Designing a nanobody against Nocardia Immunity protein 8

The surface this nanobody covers on Immunity protein 8, from Nocardia, spans several strands and the neighbouring helices and loops, mixing nonpolar and charged side chains.

Target sequence: MKAELKAINSPDADLQPGSLEGRDAIAVQFLAGLRGMEGEESFDLLVCTPRWIAEQVNRTGWIVGRHKLIVDRIDLDAVTQYLRGYIAGLDEPSWPELAAKLGRIGMWEFEDYRDRG

Starting nanobody: QVQLVESGGGMVQPGGSLRLSCAASGFTLSRSYMSWVRRAPGKGPEWVSSISGFLGYELYADSVKGRFTISRDNAKNTLYLQMNSLKPEDTALYYCAKHNLGRASSTHDWGQGTQVTVSS

Computed backbone of the complex, before any changes:
């Protein structure tokens, strides 16, 4: 089964024209689902620069690296192209397995969810 | 029914401190992407700080890093902005904003704002 990107948003992009200029980190949510089918699930991602990471490490001593895309500069179009490429490379037997692989990039809304036995 | 009510603004001398509050109702604040945005006299909106909902990352504009701290109290459904080492350039009307993430629209709900004036 193949997945596809259905939508991508950043809460920071809607504040005003140019609101992403000069930013070192932004929140991004992407929606993905089965290619050619209705339905999607959400994945939360922090897009950030090495400068932002250095600032966080300097402040707290550490940062957990999961669910981050580290970029030279904030460019939502470039992030979108990366996600499409990553998603296009996936092929798994089921949606949950596809979503687990997408969860390597963004925090899947059902991450660590357990079926009721 | 989303309501955001800012408070805690006032007049303060340079180097002083204030804590702004944003009382939220009609939604669960801890799951929402929340921001502080300010508008100085004669200028457009300027992003100050955000806290991501579930992930909890705190983001700051360069102009306020090290001086301002965003936080939330989930039991009170209230967002805070602790402002230290205030400068005249921080004078502005401060708004909290809730991001409405959706496939068809990506908008914000805004409060009415609270005035911060920094002058000697």
């Amino acid at each position: 089964m193949k997945a596809e990107l259905k939508a991508i948003n950043s809460p920071d992009a809607d504040l005003q024209p140019g609101s992403l200029e000069g930013r070192d980190a932004i929140a991004v949510q992407f929606l993905a689902g089965l290619r050619g089918m209705e339905g999607e699930e959400s994945f939360d991602l922090l897009v950030c620069t090495p400068r932002w990471i250095a600032e966080q490490v300097n402040r707290t001593g550490w940062i957990v690296g999961r669910h981050k895309l580290i970029v030279d500069r904030i460019d939502l179009d470039a992030v979108t192209q990366y996600l499409r490429g990553y998603i296009a490379g996936l092929d798994e037997p089921s949606w949950p397995e596809l979503a687990a692989k997408l969860g390597r990039i963004g925090m899947w809304e059902f991450e660590d969810y357990r079926d009721r036995g | 029914q989303v309501q955001l009510v800012e408070s805690g603004g006032g007049m303060v001398q340079p180097g002083g401190s204030l804590r702004l509050s944003c009382a939220a109702s009609g939604f669960t604040l801890s799951r929402s992407y929340m921001s502080w945005v300010r508008r100085a006299p004669g200028k457009g909106p300027e992003w100050v700080s955000s806290i991501s909902g579930f992930l909890g990352y705190e983001l700051y504009a360069d102009s306020v890093k090290g001086r301002f701290t965003i936080s939330r109290d989930n039991a009170k459904n209230t967002l805070y902005l602790q402002m230290n080492s205030l400068k005249p350039e921080d004078t502005a009307l401060y708004y909290c904003a809730k991001h409405n993430l959706g496939r068809a629209s990506s908008t914000h709900d805004w409060g009415q704002g609270t005035q911060v004036t920094v002058s000697s």

All structures and outcomes here are computed, not measured. Numbering is sequential along each chain, without an antibody scheme. Mutated residues belong to the binder, and the residues they touch belong to the target.

1. Problem: Methionine goes in place of Ser52 in CDR2, which has no steady contact, and tyrosine in place of His99 in CDR3, which touches target Pro11. Is this a gain or a loss for predicted binding? Solution: Seemingly a large gain, and both mutations carry forward. Met52 reaches Ala27 and Leu46, while Tyr99 keeps Pro11, adds Gln29 and hydrogen-bonds to Asn9. Either larger side chain may fill empty space.

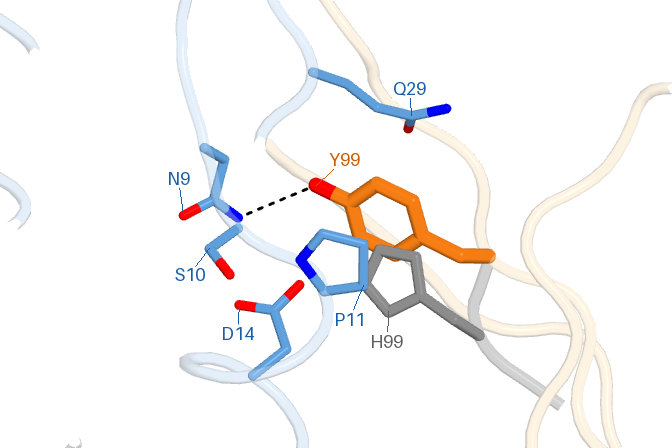
Tyrosine (orange) in place of His99 (gray), with target Asn9, Pro11 and Gln29 (blue). These views use one predicted model apiece and draw its polar contacts as dashes; the text counts only contacts that most of the models share.

2. Problem: Ser35 in CDR1 grazes target Leu15, and Gly102 in CDR3 grazes Ala7 and Leu31. Would aspartate in place of Ser35 and isoleucine in place of Gly102 make binding worse or better? Solution: Far worse, as modelled. Asp35 presses against Leu15, and Ile102 finds no lasting partner. Burying a charge beside leucine may be costly.

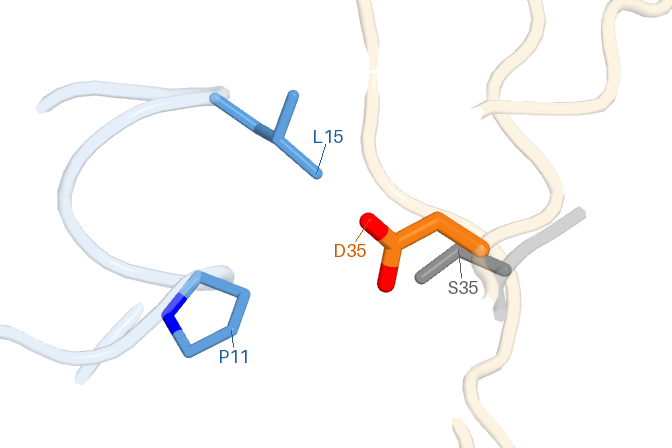
Aspartate in place of Ser35, with target Pro11 and Leu15.

3. Problem: Leu59 in CDR2 touches target Ala25 and Ile26, and Leu101 in CDR3 touches Gln29, Phe30 and Leu31. With phenylalanine in place of Leu59 and aspartate in place of Leu101, does the mutant outperform the best design so far? Solution: No, predicted binding is alike, and neither mutation stays. Phe59 meets Ala25 and Leu46, while Asp101 only brushes Gln29. Opposing effects may cancel.

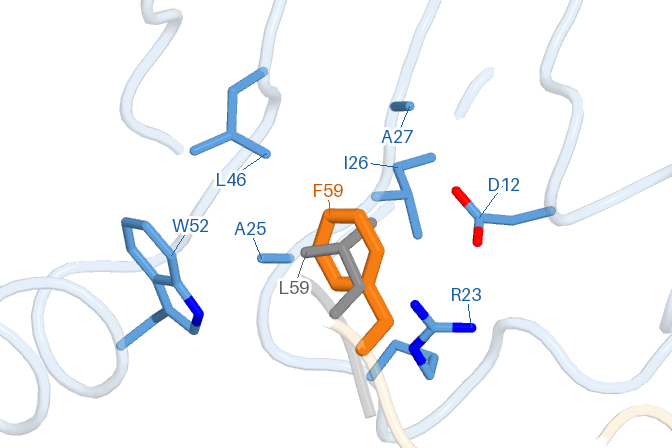
Phenylalanine in place of Leu59, with target Ala25, Ile26 and Leu46.

4. Problem: Tyr57 in CDR2 touches target Leu46, Trp52 and Ile63 and hydrogen-bonds to Lys68; Tyr99 contacts Asn9, Pro11 and Gln29. Do lysine in place of Tyr57 and isoleucine in place of Tyr99 make association less stable? Solution: Yes, computed stability falls. Lys57 loses the packing and sits near Lys68, suggesting charge repulsion. Ile99 trades Asn9 and Gln29 for Leu15.

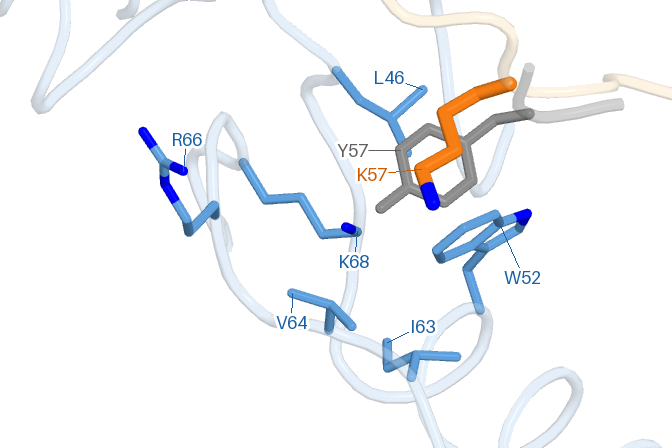
Lysine in place of Tyr57, with target Leu46, Trp52 and Lys68.

5. Problem: Valine goes in place of Leu59, beside target Ala25 and Ile26, and isoleucine in place of Tyr99, beside Asn9, Pro11 and Gln29. Gain or loss? Solution: A large predicted loss. Val59 retains only Ala25, and Ile99 again touches Pro11 and Leu15. Both smaller, branched residues probably lack reach.

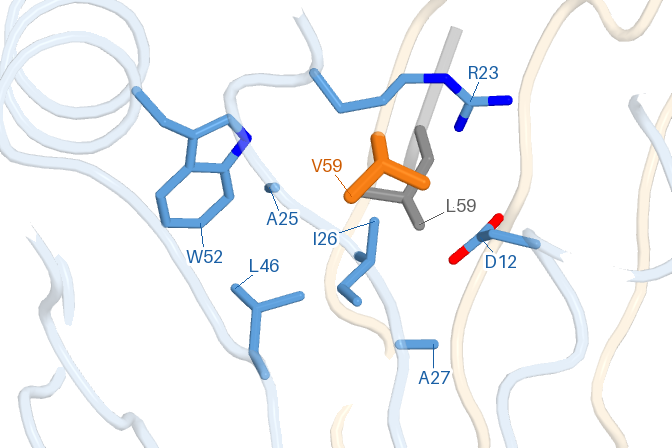
Valine in place of Leu59, with target Ala25 and Ile26.

6. Problem: Tyr99 and Ser106 in CDR3 both hydrogen-bond to target Asn9. Would arginine in place of Tyr99 and threonine in place of Ser106 make binding worse or better? Solution: Far worse, in the prediction. Arg99 bonds to Gln29 and forms a salt bridge with Asp44, and Thr106 bonds to Asn9 and Asp14. However, binder Leu101 loses its strand contacts, and the new bonds may not repay stripping water from arginine.

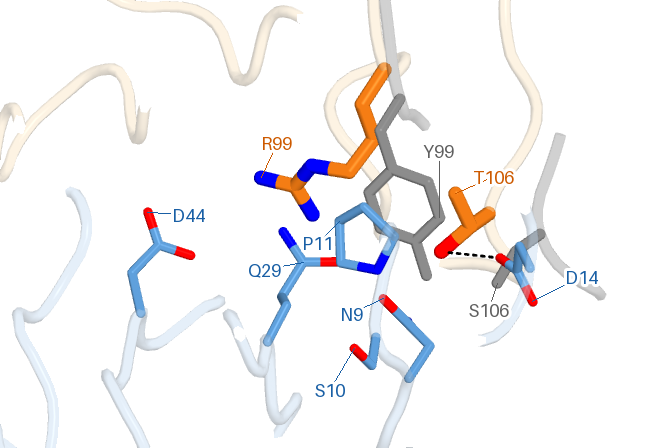
Arginine in place of Tyr99 and threonine in place of Ser106, with target Asn9, Asp14, Gln29 and Asp44.

7. Problem: Leu101 rests on target Gln29, Phe30 and Leu31. Does the mutant with phenylalanine in place of Leu101 outperform the best design so far? Solution: Yes, it is predicted to bind better and is kept. The ring spans Ala7, Ile8, Asn9, Gln29 and Leu31. Covering both strands may help, though contacts alone need not explain the gain.

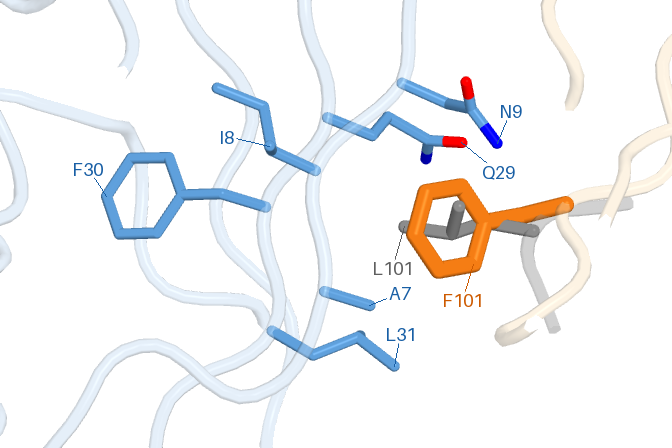
Phenylalanine in place of Leu101, with target Ala7, Ile8, Asn9, Gln29 and Leu31.

8. Problem: In CDR2, Phe54 touches target Met107, and Tyr57 touches Leu46, Trp52, Ile63 and Lys68. Do leucine in place of Phe54 and isoleucine in place of Tyr57 destabilize the association? Solution: No, the modelled association becomes more stable, and both carry forward. Leu54 meets Met107 and Glu109, while Ile57 keeps Leu46 and Trp52. Nonpolar packing apparently suffices without the hydrogen bond to Lys68.

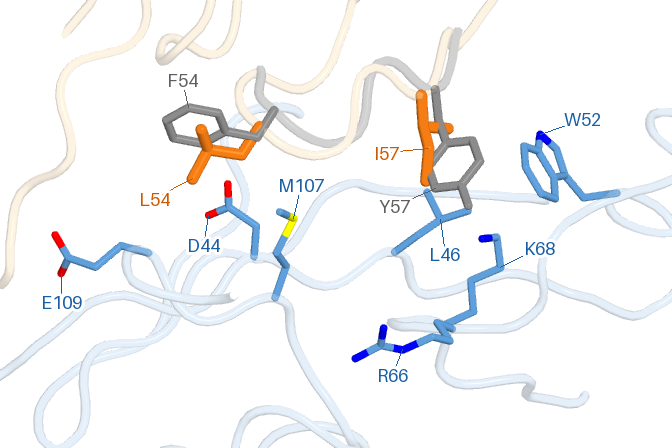
Isoleucine in place of Tyr57 and leucine in place of Phe54, with target Leu46, Trp52, Met107 and Glu109.

9. Problem: Arg31 in CDR1 skims target Glu109. Is threonine in place of Arg31 a gain or a loss? Solution: Seemingly neither; predicted binding is a wash, so arginine stays. Thr31 has no regular partner, suggesting that this edge contact matters little.

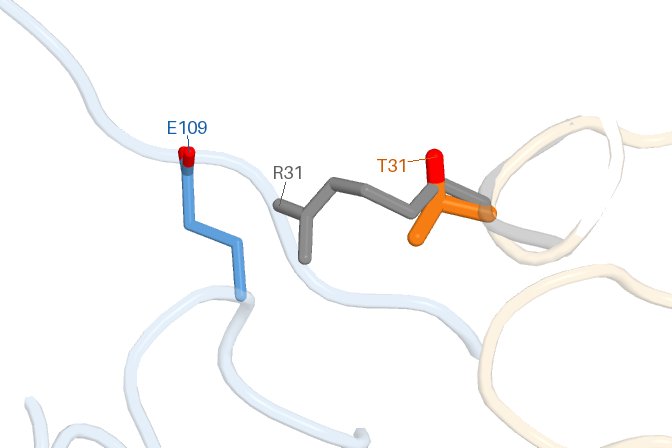
Threonine in place of Arg31, with target Glu109.

10. Problem: Phenylalanine goes in place of Tyr99 (on target Pro11), leucine in place of Phe101 (across the Ile8 and Gln29 strands), and tyrosine in place of His108 (in CDR3, on Asp14 and Leu15). Would binding be worse or better? Solution: Neither, as computed, and none is kept. Phe99 touches Pro11 and Gln29, Leu101 trades Ala7 and Asn9 for Phe30, and Tyr108 hydrogen-bonds to Asp14. Broadly similar packing may explain the tie.

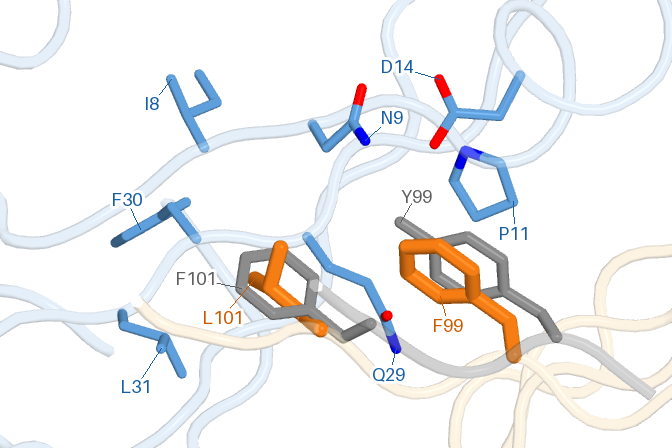
Leucine in place of Phe101 and phenylalanine in place of Tyr99, with target Ile8, Pro11 and Gln29.

11. Problem: Phe101 covers target Ala7, Ile8, Asn9, Gln29 and Leu31. Does asparagine in place of Phe101 beat the best design so far? Solution: No, they are predicted to perform alike, and phenylalanine stays. Asn101 merely grazes Gln29. The contacts do not explain this tie, which cautions against treating the ring as essential.

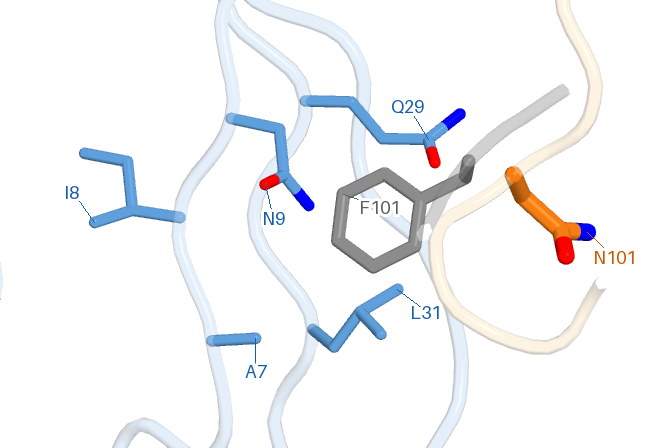
Asparagine in place of Phe101, with target Ala7, Gln29 and Leu31.

12. Problem: Leu59 now touches target Leu46 and Trp52, and Tyr99 touches Pro11. Do valine in place of Leu59 and leucine in place of Tyr99 make association less stable? Solution: Yes, far less stable in the model. Val59 reaches only Ala25, while Leu99 meets Pro11 and Leu15. Shortening one side chain, removing the other's ring, or both may be responsible.

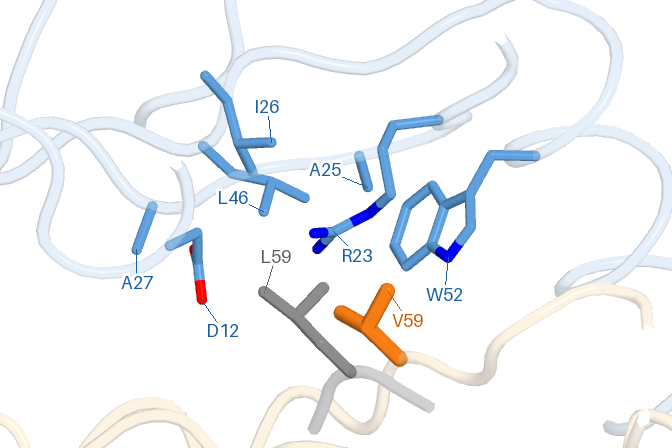
Valine in place of Leu59, with target Ala25, Leu46 and Trp52.

13. Problem: Phenylalanine goes in place of Tyr99, on target Pro11, and serine in place of Ala104, a CDR3 residue without steady contacts. Gain or loss? Solution: A predicted wash, so neither is kept. Phe99 holds Pro11 and Ser104 remains unengaged, suggesting that tyrosine's hydroxyl is dispensable.

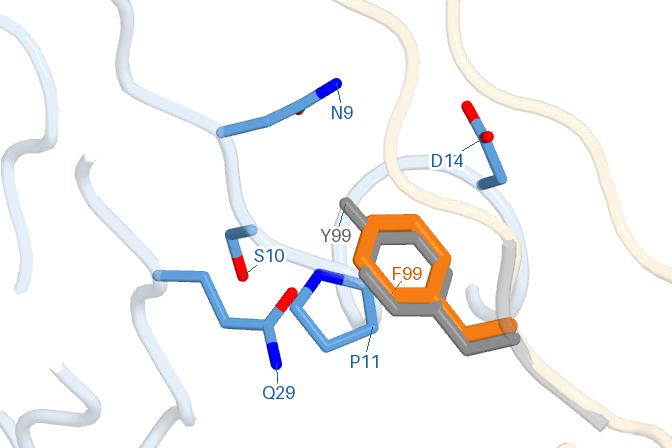
Phenylalanine in place of Tyr99, with target Asn9, Pro11 and Gln29.

14. Problem: Tyr33 in CDR1 touches target Pro11 and Ala27 and hydrogen-bonds to Asp12; Thr28 (CDR1) and Gly102 lack steady partners. Would isoleucine in place of Thr28, asparagine in place of Tyr33 and serine in place of Gly102 make binding worse or better? Solution: Better, by prediction, and all carry forward. Ile28 stays unengaged, Asn33 keeps only Pro11, and Ser102 brushes Leu31. Binder Met52 gains Leu45 and binder Leu59 gains Ala27, so CDR2 may settle closer, but no single mutation can be credited.

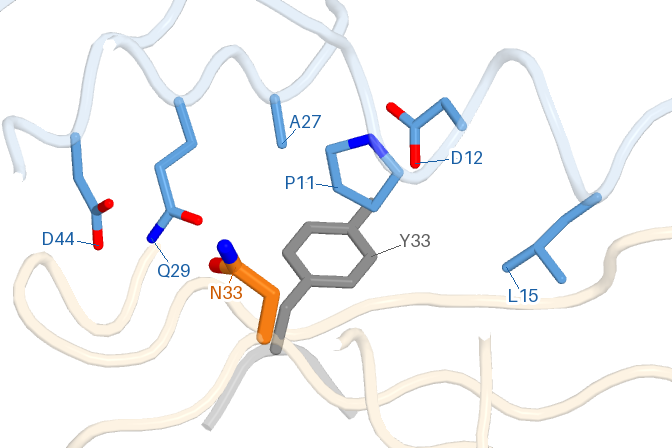
Asparagine in place of Tyr33, with target Pro11, Asp12 and Ala27.

15. Problem: Glutamine goes in place of Ser35 (grazing target Leu15), glutamine in place of Met52 (on Ala27, Leu45 and Leu46), and threonine in place of Tyr99 (on Asn9 and Pro11). Does this mutant outperform the best design so far? Solution: No, its predicted binding is far worse. Gln35 meets Leu15, Gln52 keeps Ala27 and bonds to the backbone of Val28 and Leu45, and Thr99 keeps only Pro11. Polar groups probably substitute poorly for the lost packing.

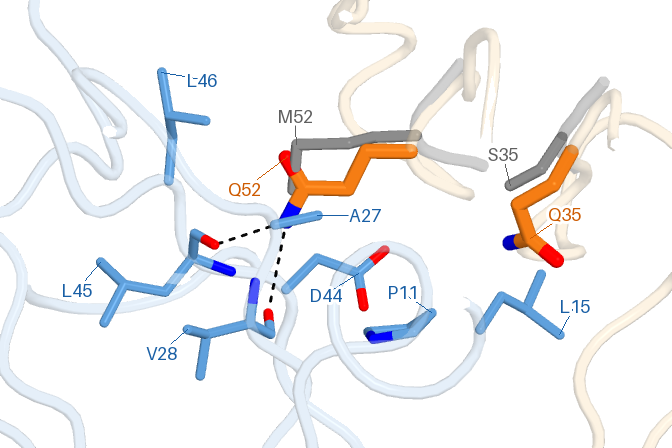
Glutamine in place of both Met52 and Ser35, with target Leu15, Ala27, Val28 and Leu45.

16. Problem: Leu54 touches target Met107 and Glu109, and its neighbour Leu55 touches Asp44, Leu45, His67 and Met107. Arg103 in CDR3 lies against Lys6 and Glu40. Do tyrosine in place of Leu54, phenylalanine in place of Leu55 and serine in place of Arg103 destabilize the association? Solution: Yes, it is expected to be less stable. Tyr54 loses Glu109 and Phe55 loses Leu45, while Ser103 hydrogen-bonds to Glu40. Poorer fit of the rings may outweigh removing a like charge near Lys6.

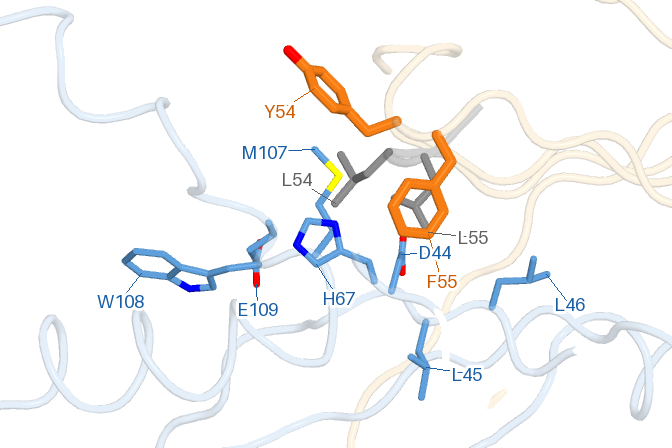
Phenylalanine in place of Leu55 and tyrosine in place of Leu54, with target Leu45, His67, Met107 and Glu109.

The best design overall is mutant 14, predicted to bind far better than the start: QVQLVESGGGMVQPGGSLRLSCAASGFILSRSNMSWVRRAPGKGPEWVSSIMGLLGIELYADSVKGRFTISRDNAKNTLYLQMNSLKPEDTALYYCAKYNFSRASSTHDWGQGTQVTVSS

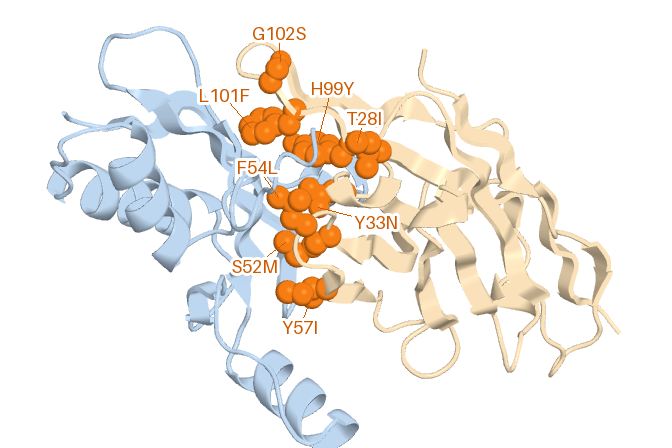
The final complex, with the target pale blue, the binder pale orange and side chains that differ from the start as orange spheres.

The predictions favor a binder with nonpolar, nonaromatic side chains in CDR2. Met52, Ile57 and Leu59 cover the target patch around Ala27, Leu46 and Trp52, while Leu54 and Leu55 meet target Met107. In CDR3, they favor tyrosine or phenylalanine at 99 against target Pro11. Phenylalanine at 101 improves on leucine, although asparagine does about as well as the ring. Binder Val37, Trp47, His108 and Trp110 surround target Leu15, and the combination of binder Ile28, Asn33 and Ser102 is also favored.

The predictions disfavor designs with nonaromatic residues at binder position 99, valine at 59, lysine at 57, glutamine at 52, aspartate or glutamine at 35, or rings at both 54 and 55. Each warning comes from combined mutations, so individual blame remains uncertain. Overall, they favor well-fitted nonpolar packing over extra hydrogen bonds or salt bridges.